The target was a heavy-metal-associated domain-containing protein from a Synergistaceae bacterium.

Target sequence: MAQFVFSVPDMSCGHCKMRIAKALEEKGFTRFDISVEEKTVTVDAPDAGAVKAAIEDAGYDADLKA

Starting nanobody binder, numbered sequentially along the chain: QVQLVESGGGLVQPGGSLRLSCAASGFTLSNYFMSWVRQAPGEGFEWVSSILRSGYIVDGDSAKGRFTTSRDDAKNTLYLQMSNLQPEDTGVYYCATDVGPDLEDESGSWGQGTQVTVSS

This is the structural model for those sequences.
């Protein structure tokens, strides 16, 4: 388990946040934080690629920051 | 047997506060993401907030900074604490299972709603 931070510049509102949160939970990620203000998604996961894929499946580009 | 019952609505002055409750029976709330949804008179439904199975809370824009969603797993009850209420918050407030922000999951269970009226 490691913590990954993604930049999600197209996330603009609570609806975006909920779509991403729902997608993460559906993929089995249960420890995350989503900030519309910072345009970031932070997830505790074993693999950053799986997190990126989940965010992109929700319809948003995601770029790993850390 | 599966039932959601909202309560706690009422008449309040602008700037006031209310706490809504949603008591579930026949199923365990924490097995579903739960949402508050409202409908103003003559309007469509508006998603207010959700709490995921994990307890992660997401607020809609109308709720941000004023409403707090919580869940008491021991009581199998969902809450919406509303503060700084304004006339545009008037409507019927529902709790529902598995209803997302686009109101896309028609298979969820809905309560009968509780009326909130904000009037000077």
């Amino acid at each position: 388990m490691a913590q990954f931070v993604f930049s999600v510049p197209d996330m603009s509102c609570g609806h975006c946040k909920m779509r991403i949160a729902k997608a993460l939970e559906e993929k089995g990620f249960t420890r995350f934080d989503i900030s519309v203000e910072e345009k970031t998604v932070t997830v505790d996961a074993p693999d950053a690629g799986a997190v990126k894929a989940a965010i992109e499946d929700a319809g948003y580009d995601a770029d790993l920051k850390a | 047997q599966v039932q959601l019952v909202e309560s706690g609505g009422g008449l309040v002055q602008p700037g006031g506060s209310l706490r809504l409750s949603c008591a579930a029976s026949g199923f365990t709330l924490s097995n579903y993401f739960m949402s508050w949804v409202r409908q103003a008179p003559g309007e469509g439904f508006e998603w207010v907030s959700s709490i995921l199975r994990s307890g992660y809370i997401v607020d809609g824009d109308s709720a941000k900074g004023r409403f707090t969603t919580s869940r008491d797993d021991a009581k199998n009850t969902l809450y919406l604490q509303m503060s700084n209420l304004q006339p545009e918050d008037t409507g019927v407030y529902y709790c529902a299972t598995d209803v997302g922000p686009d109101l896309e999951d028609e298979s969820g269970s809905w309560g009968q709603g509780t009326q909130v009226t904000v009037s000077s």

All structures and changes in binding described here were computational predictions, and none was confirmed by measurement.

## Mutant 1

The first substitution was Leu52 to Met in the binder's CDR2, where leucine lay against the target's helical residues Met18, Ala21 and Glu25. The mutant was superior to the starting design by the score and became the reference. Methionine kept those contacts and also reached target Lys22, although binder Ser54 lost a hydrogen bond to Glu25 and binder Tyr56 lost contact with Ala21. A longer, flexible hydrophobic chain may have fitted the helix surface better.

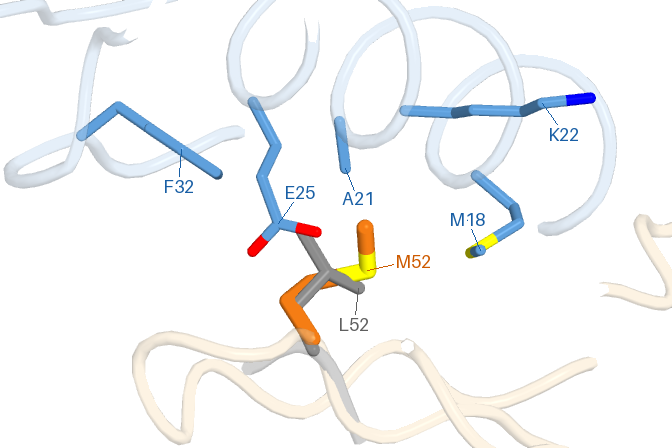
Leu52 to Met beside target Met18, Ala21, Lys22 and Glu25, with the old side chain gray, the new one orange and target residues blue. Here and below, any dashes link polar atoms that lie close in one sampled model; the text goes by what most predictions agree on, which may be fewer bonds.

## Mutant 2

Pro101 to Tyr replaced a CDR3 residue that rested on target His15 and Met18 and formed a backbone hydrogen bond to His15. The change was predicted to be severely damaging. No reliable bound arrangement emerged, possibly because tyrosine was too bulky or the loop depended on proline's rigidity.

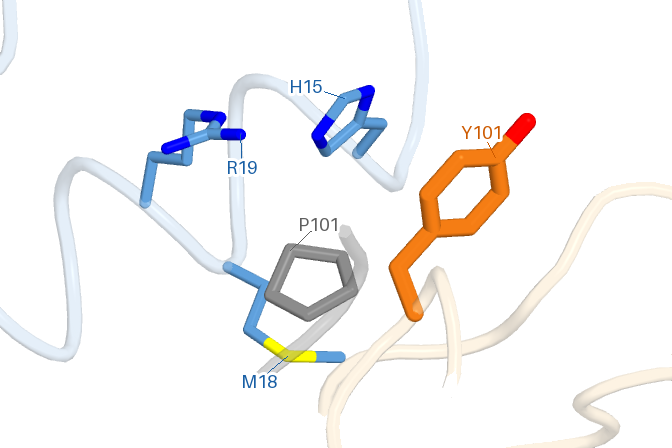
Pro101 to Tyr with target His15, Met18 and Arg19.

## Mutant 3

Asp102 to Tyr altered the next CDR3 position, which formed a salt bridge with target Arg19. By the score, this mutant was far inferior to the reference. The complex could not be modelled with confidence, and loss of the negative charge facing the arginine was a plausible cause.

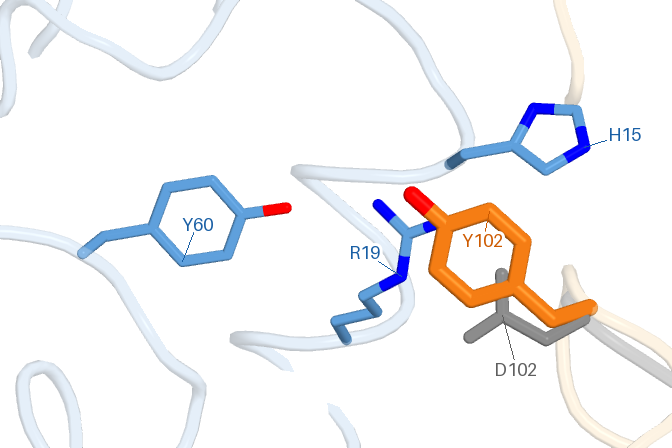
Asp102 to Tyr, overlaid on the reference pose, with target His15, Arg19 and Tyr60.

## Mutant 4

Tyr56 to Asn was made in CDR2. The tyrosine contacted target Lys17, Phe32 and Asp33, and hydrogen-bonded to Asp33 and the backbone of Ile34. The substitution was predicted to be highly damaging, and the binder's placement became uncertain. Asparagine can form hydrogen bonds, but probably lacked the reach and surface to bridge the target's helix and strand.

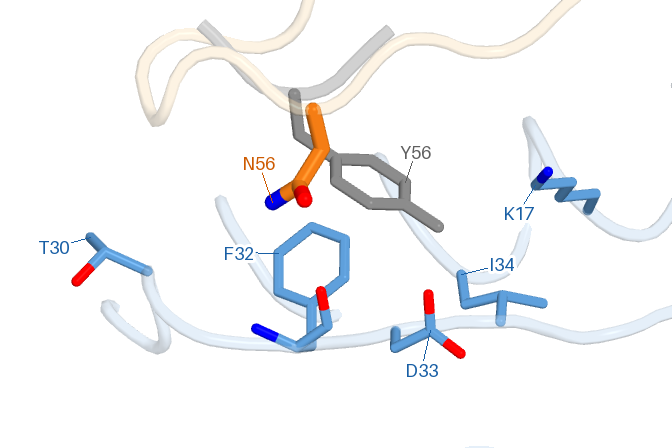
Tyr56 to Asn with target Lys17, Phe32, Asp33 and Ile34.

## Mutant 5

This mutant combined Arg53 to Lys, Tyr56 to Phe and Asp102 to Tyr. In CDR2, Arg53 engaged target Glu25 through packing, a backbone hydrogen bond and a salt bridge. Tyr56 spanned target Lys17 and the strand at Phe32 to Ile34, and Asp102 paired with target Arg19. The combination was much inferior by the score and gave no dependable pose. Asp102 to Tyr had done the same alone, so the other substitutions could not be judged.

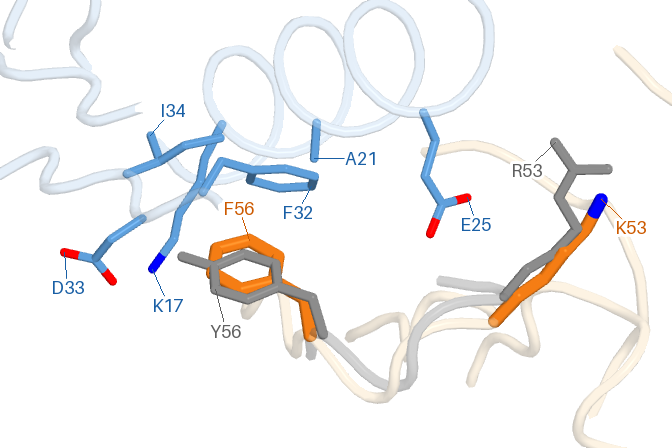
Tyr56 to Phe and Arg53 to Lys with target Lys17, Glu25, Phe32, Asp33 and Ile34.

## Mutant 6

Met52 to Val, Arg53 to Tyr and Pro101 to Tyr were introduced together. The original residues covered the target helix, with Met52 on Met18, Ala21, Lys22 and Glu25, Arg53 on Glu25, and Pro101 on His15 and Met18. Severe damage was predicted, and no convincing complex formed. Pro101 to Tyr had been sufficient for this in isolation, leaving the effects of the CDR2 changes unresolved.

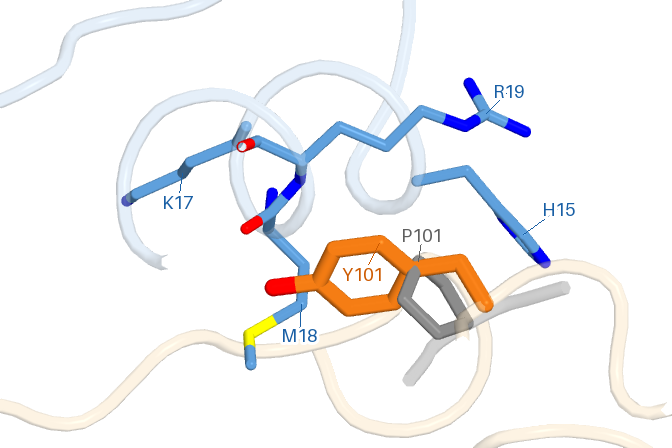
Pro101 to Tyr, overlaid on the reference pose, with target His15, Lys17, Met18 and Arg19.

## Mutant 7

Tyr56 to Ser, Val58 to Gly and Pro101 to Ala each shortened a binder side chain. Tyr56 reached target Lys17 and the adjacent strand, Val58 in CDR2 touched Lys17 and Met18, and Pro101 touched His15 and Met18. The score placed the mutant far below the reference. Its binding mode was undefined, perhaps because so much packing surface was removed, but no single substitution could be held responsible.

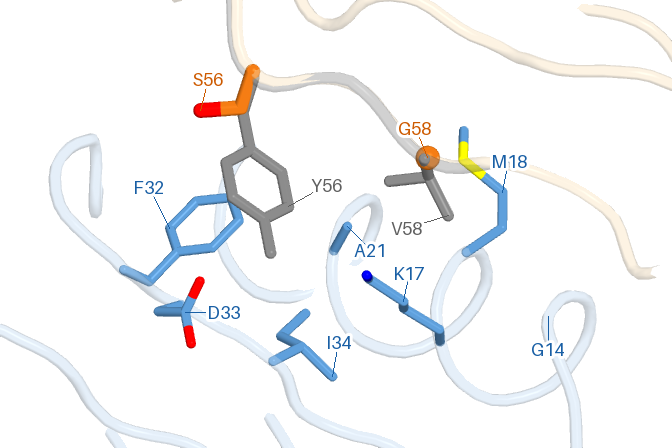
Tyr56 to Ser and Val58 to Gly, overlaid on the reference pose, with target Lys17, Met18, Phe32, Asp33 and Ile34.

## Mutant 8

Arg53 to Lys was tested alone, at the position where arginine packed against target Glu25 and formed a salt bridge and a backbone hydrogen bond with it. The substitution was predicted to be advantageous and joined Met52 in the reference. Lysine retained the packing and hydrogen bond but lost the salt bridge. That ion pair therefore appeared dispensable, although the contacts did not explain the gain.

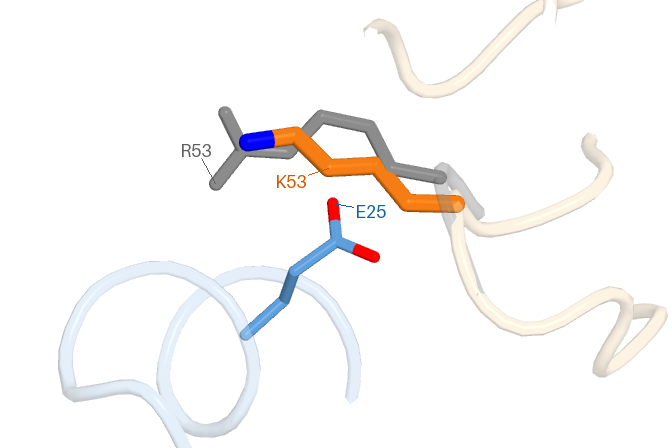
Arg53 to Lys with target Glu25.

## Mutant 9

Phe33 to Tyr added a hydroxyl to the CDR1 ring lying on target Met18 and Lys22. This mutant was inferior by the score. Tyrosine kept both contacts and hydrogen-bonded to Lys22, which binder Met52 now also touched. However, Asp61 in the binder's framework lost a hydrogen bond to the backbone of target Gly14, suggesting that accommodating the hydroxyl shifted the fit elsewhere.

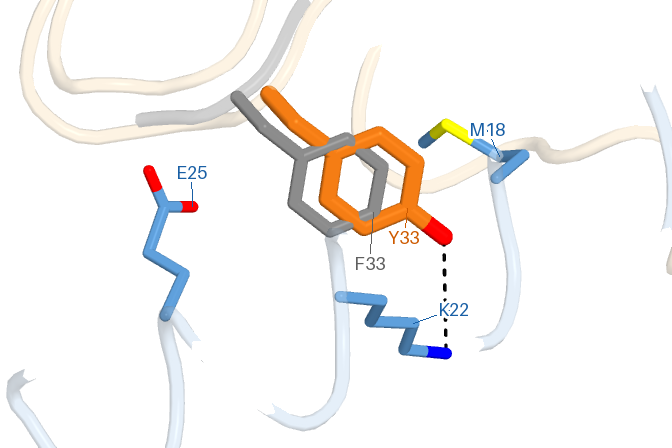
Phe33 to Tyr with target Met18, Lys22 and Glu25.

## Mutant 10

Ser54 to Val changed a CDR2 residue that only grazed target Glu25 and Thr30. It was predicted to be strongly damaging. Valine packed against Glu25, Thr30 and Phe32 and made a backbone hydrogen bond to Glu25, while binder Met52 and Asp102 gained contacts with target Lys22 and His15, respectively. In the framework, Trp47 lost contact with target Met18 and Asp61 lost its bond to Gly14. The branched side chain may have tilted the binder, gaining local contacts at the expense of distant ones.

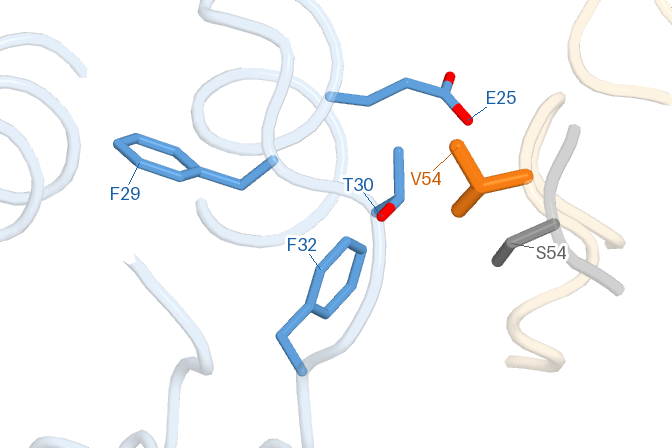
Ser54 to Val with target Glu25, Thr30 and Phe32.

## Mutant 11

Tyr56 to Val removed the ring that lay against target Lys17, Phe32 and Asp33, along with the hydroxyl available to the Ile34 backbone. The mutant proved greatly inferior by the score, with no credible docking. Like asparagine, valine was probably too short, and hydrophobic character alone did not compensate.

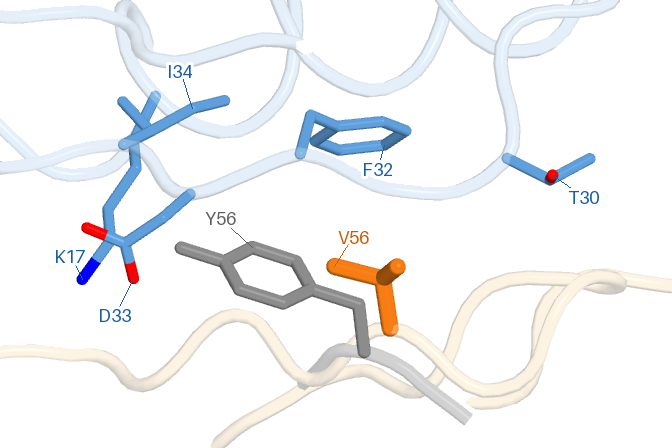
Tyr56 to Val with target Lys17, Phe32, Asp33 and Ile34.

## Mutant 12

Tyr56 to Trp placed a larger aromatic group at the same site, between target Lys17 and the strand from Phe32 to Ile34. This was predicted to be very damaging, and the pose was again unresolved. With both smaller and larger replacements disfavored, the site seemed to require tyrosine's particular shape and its hydrogen bond to Ile34.

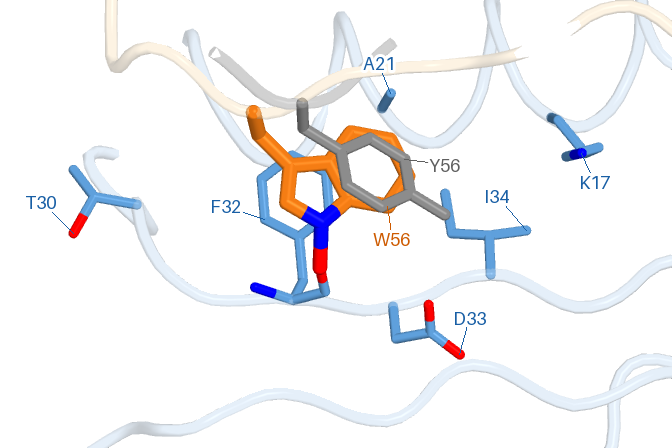
Tyr56 to Trp with target Lys17, Ala21, Phe32, Asp33 and Ile34.

## Mutant 13

Phe33 to Tyr, Ser54 to Gly and Pro101 to Val were combined. Phe33 had rested on target Met18 and Lys22, Ser54 had brushed Glu25 and Thr30, and Pro101 had covered His15 and Met18. By the score, the result was markedly inferior. Tyr33 added a hydrogen bond to target Lys22, Gly54 made a backbone hydrogen bond to Glu25, Val101 additionally reached Arg19, and Met52 touched Lys22. These gains did not explain the decline. Tyr33 had been unfavorable alone, and the other two changes may have disturbed the loop conformations.

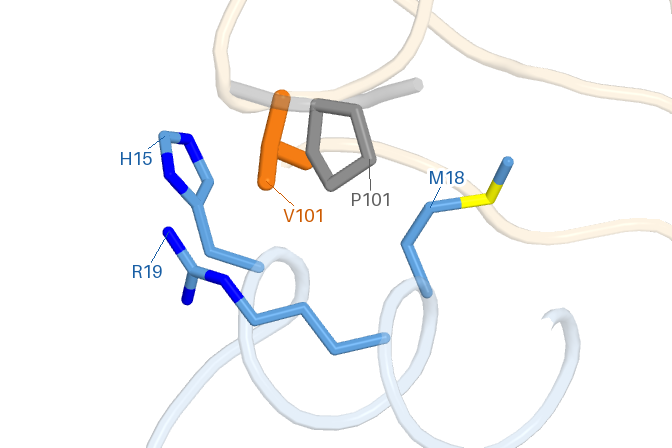
Pro101 to Val with target His15, Met18 and Arg19.

## Mutant 14

Asp102 to Gln exchanged the binder's salt-bridge partner for target Arg19 with a neutral amide. The prediction was one of severe damage, without a trustworthy bound structure. Since glutamine and tyrosine could both hydrogen-bond yet neither replaced aspartate, the negative charge was probably the important feature.

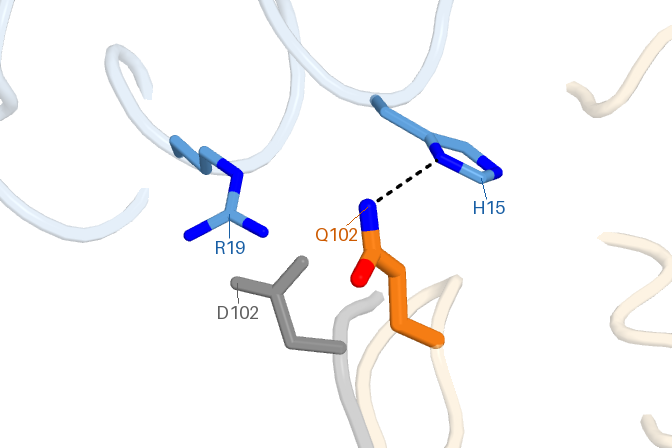
Asp102 to Gln with target His15 and Arg19.

## Mutant 15

Ile57 to Tyr involved a CDR2 residue in only marginal contact with target Lys17. The substitution was predicted to be damaging. Tyrosine made no persistent contact with the target, although binder Asp61 gained contact with target Cys13 and Pro101 recovered a backbone hydrogen bond to His15. The contacts offered no clear reason for the outcome.

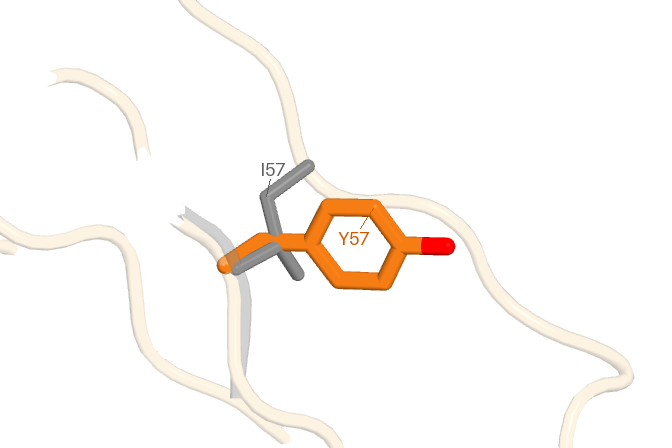
Ile57 to Tyr, with no target residue close enough to be drawn.

## Mutant 16

Pro101 to Gly removed the ring that sat on target His15 and Met18. The mutant was inferior by a wide margin in the score. Glycine formed a backbone hydrogen bond to His15, and binder Asp105 gained a salt bridge with target Lys22, but the proline's packing was gone. Together with the other replacements here, this suggested that proline supplied both a compact contact surface and a restraint on CDR3.

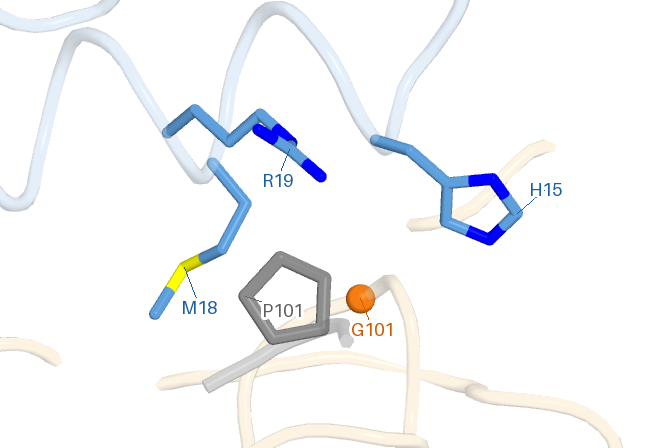
Pro101 to Gly with target His15, Met18 and Arg19.

## Mutant 17

Ile57 to Arg and Asp59 to Ser in CDR2 were combined with Glu104 to Pro in CDR3. Ile57 and Asp59 only skimmed target Lys17 and Gly14, respectively, and Glu104 had no stable contact. The mutant was superior by the score and became the reference. Ser59 remained marginally near Gly14, while Arg57 and Pro104 made no lasting contacts. The benefit may have been indirect, through reduced negative charge or a stiffer CDR3, and could not be assigned to any one substitution.

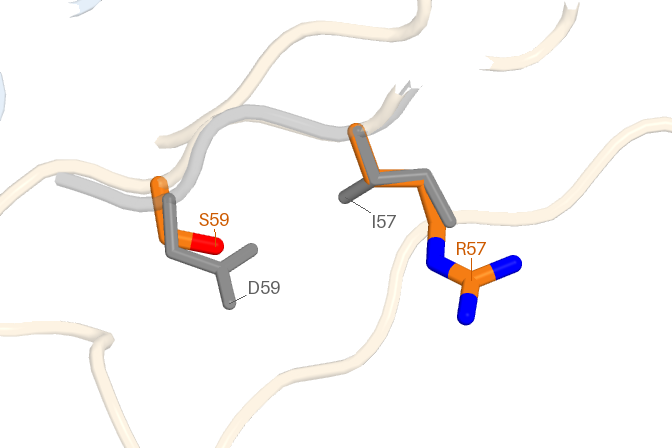
Asp59 to Ser and Ile57 to Arg, with no target residue close enough to be drawn.

## Mutant 18

Lys53 to Phe replaced the binder residue that lay along target Glu25 and hydrogen-bonded to it through the backbone. It was predicted to be highly damaging, and the binder could not be placed reliably. A rigid, uncharged ring probably suited this acidic site less well than the flexible, positive chains of lysine and arginine.

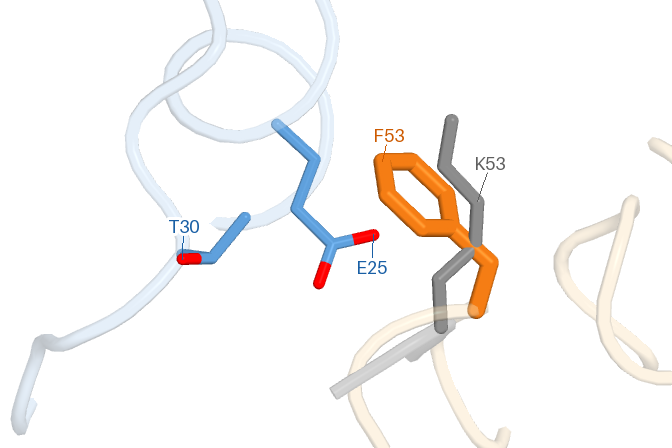
Lys53 to Phe with target Glu25 and Thr30.

## Mutant 19

Ser54 to Asp introduced a negative charge where the binder's serine lightly touched target Glu25 and Thr30. The mutant was far inferior by the score and yielded no well-defined complex. Repulsion from Glu25 was a likely contributor, and, as with valine, the larger side chain may have fitted poorly.

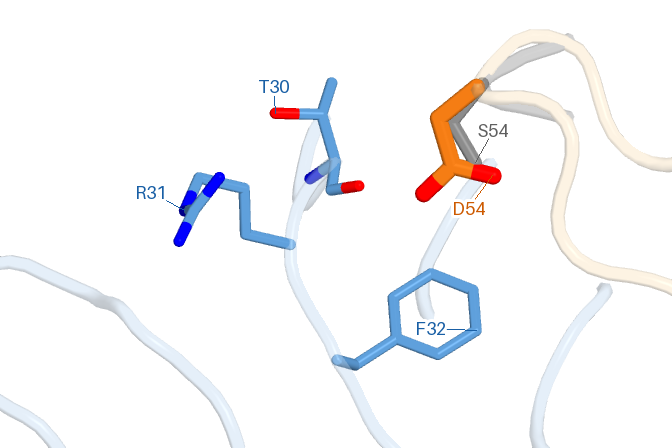
Ser54 to Asp, overlaid on the reference pose, with target Thr30, Arg31 and Phe32.

## Final design and target preferences

The best design was mutant 17, which carried Leu52 to Met, Arg53 to Lys, Ile57 to Arg, Asp59 to Ser and Glu104 to Pro. It was far superior to the starting design by the score, and its interface was predicted with moderate confidence.

Final sequence: QVQLVESGGGLVQPGGSLRLSCAASGFTLSNYFMSWVRQAPGEGFEWVSSIMKSGYRVSGDSAKGRFTTSRDDAKNTLYLQMSNLQPEDTGVYYCATDVGPDLPDESGSWGQGTQVTVSS

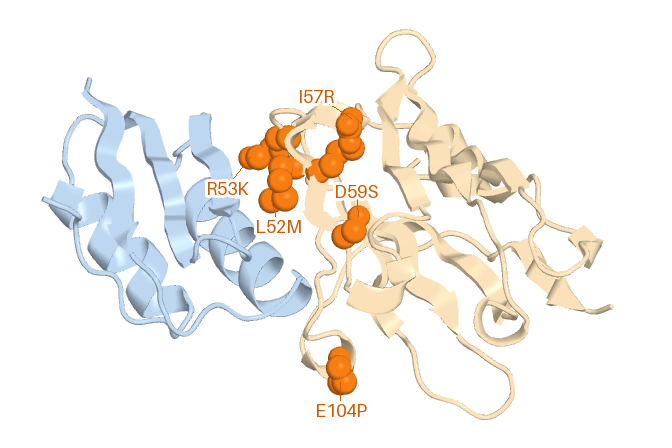
The final complex, with the target pale blue, the binder pale orange and side chains differing from the start shown as orange spheres.

The predictions favored a binder that enclosed target Met18 with largely hydrophobic residues: Phe33, Trp47, Ser50, Met52, Val58 and Pro101. Flexible methionine was preferred over leucine at 52, phenylalanine over tyrosine at 33, and compact, rigid proline over every alternative tried at 101. Around this core, they favored tyrosine at 56 to link target Lys17 with the Phe32 to Ile34 strand, negatively charged aspartate at 102 opposite target Arg19, and lysine at 53 with a small, neutral serine at 54 beside target Glu25. In the framework, Asp61 contacted target Cys13 and Gly14, and Lys64 paired with target Glu37, although neither was varied.

The predictions disfavored resizing Tyr56, neutralizing Asp102, replacing Pro101, an aromatic ring at 53 or 57, and branched or acidic side chains at 54. Additional contacts alone did not make a better design, and the favored substitutions were either conservative changes within the interface or changes at its margins that left the central contacts in place.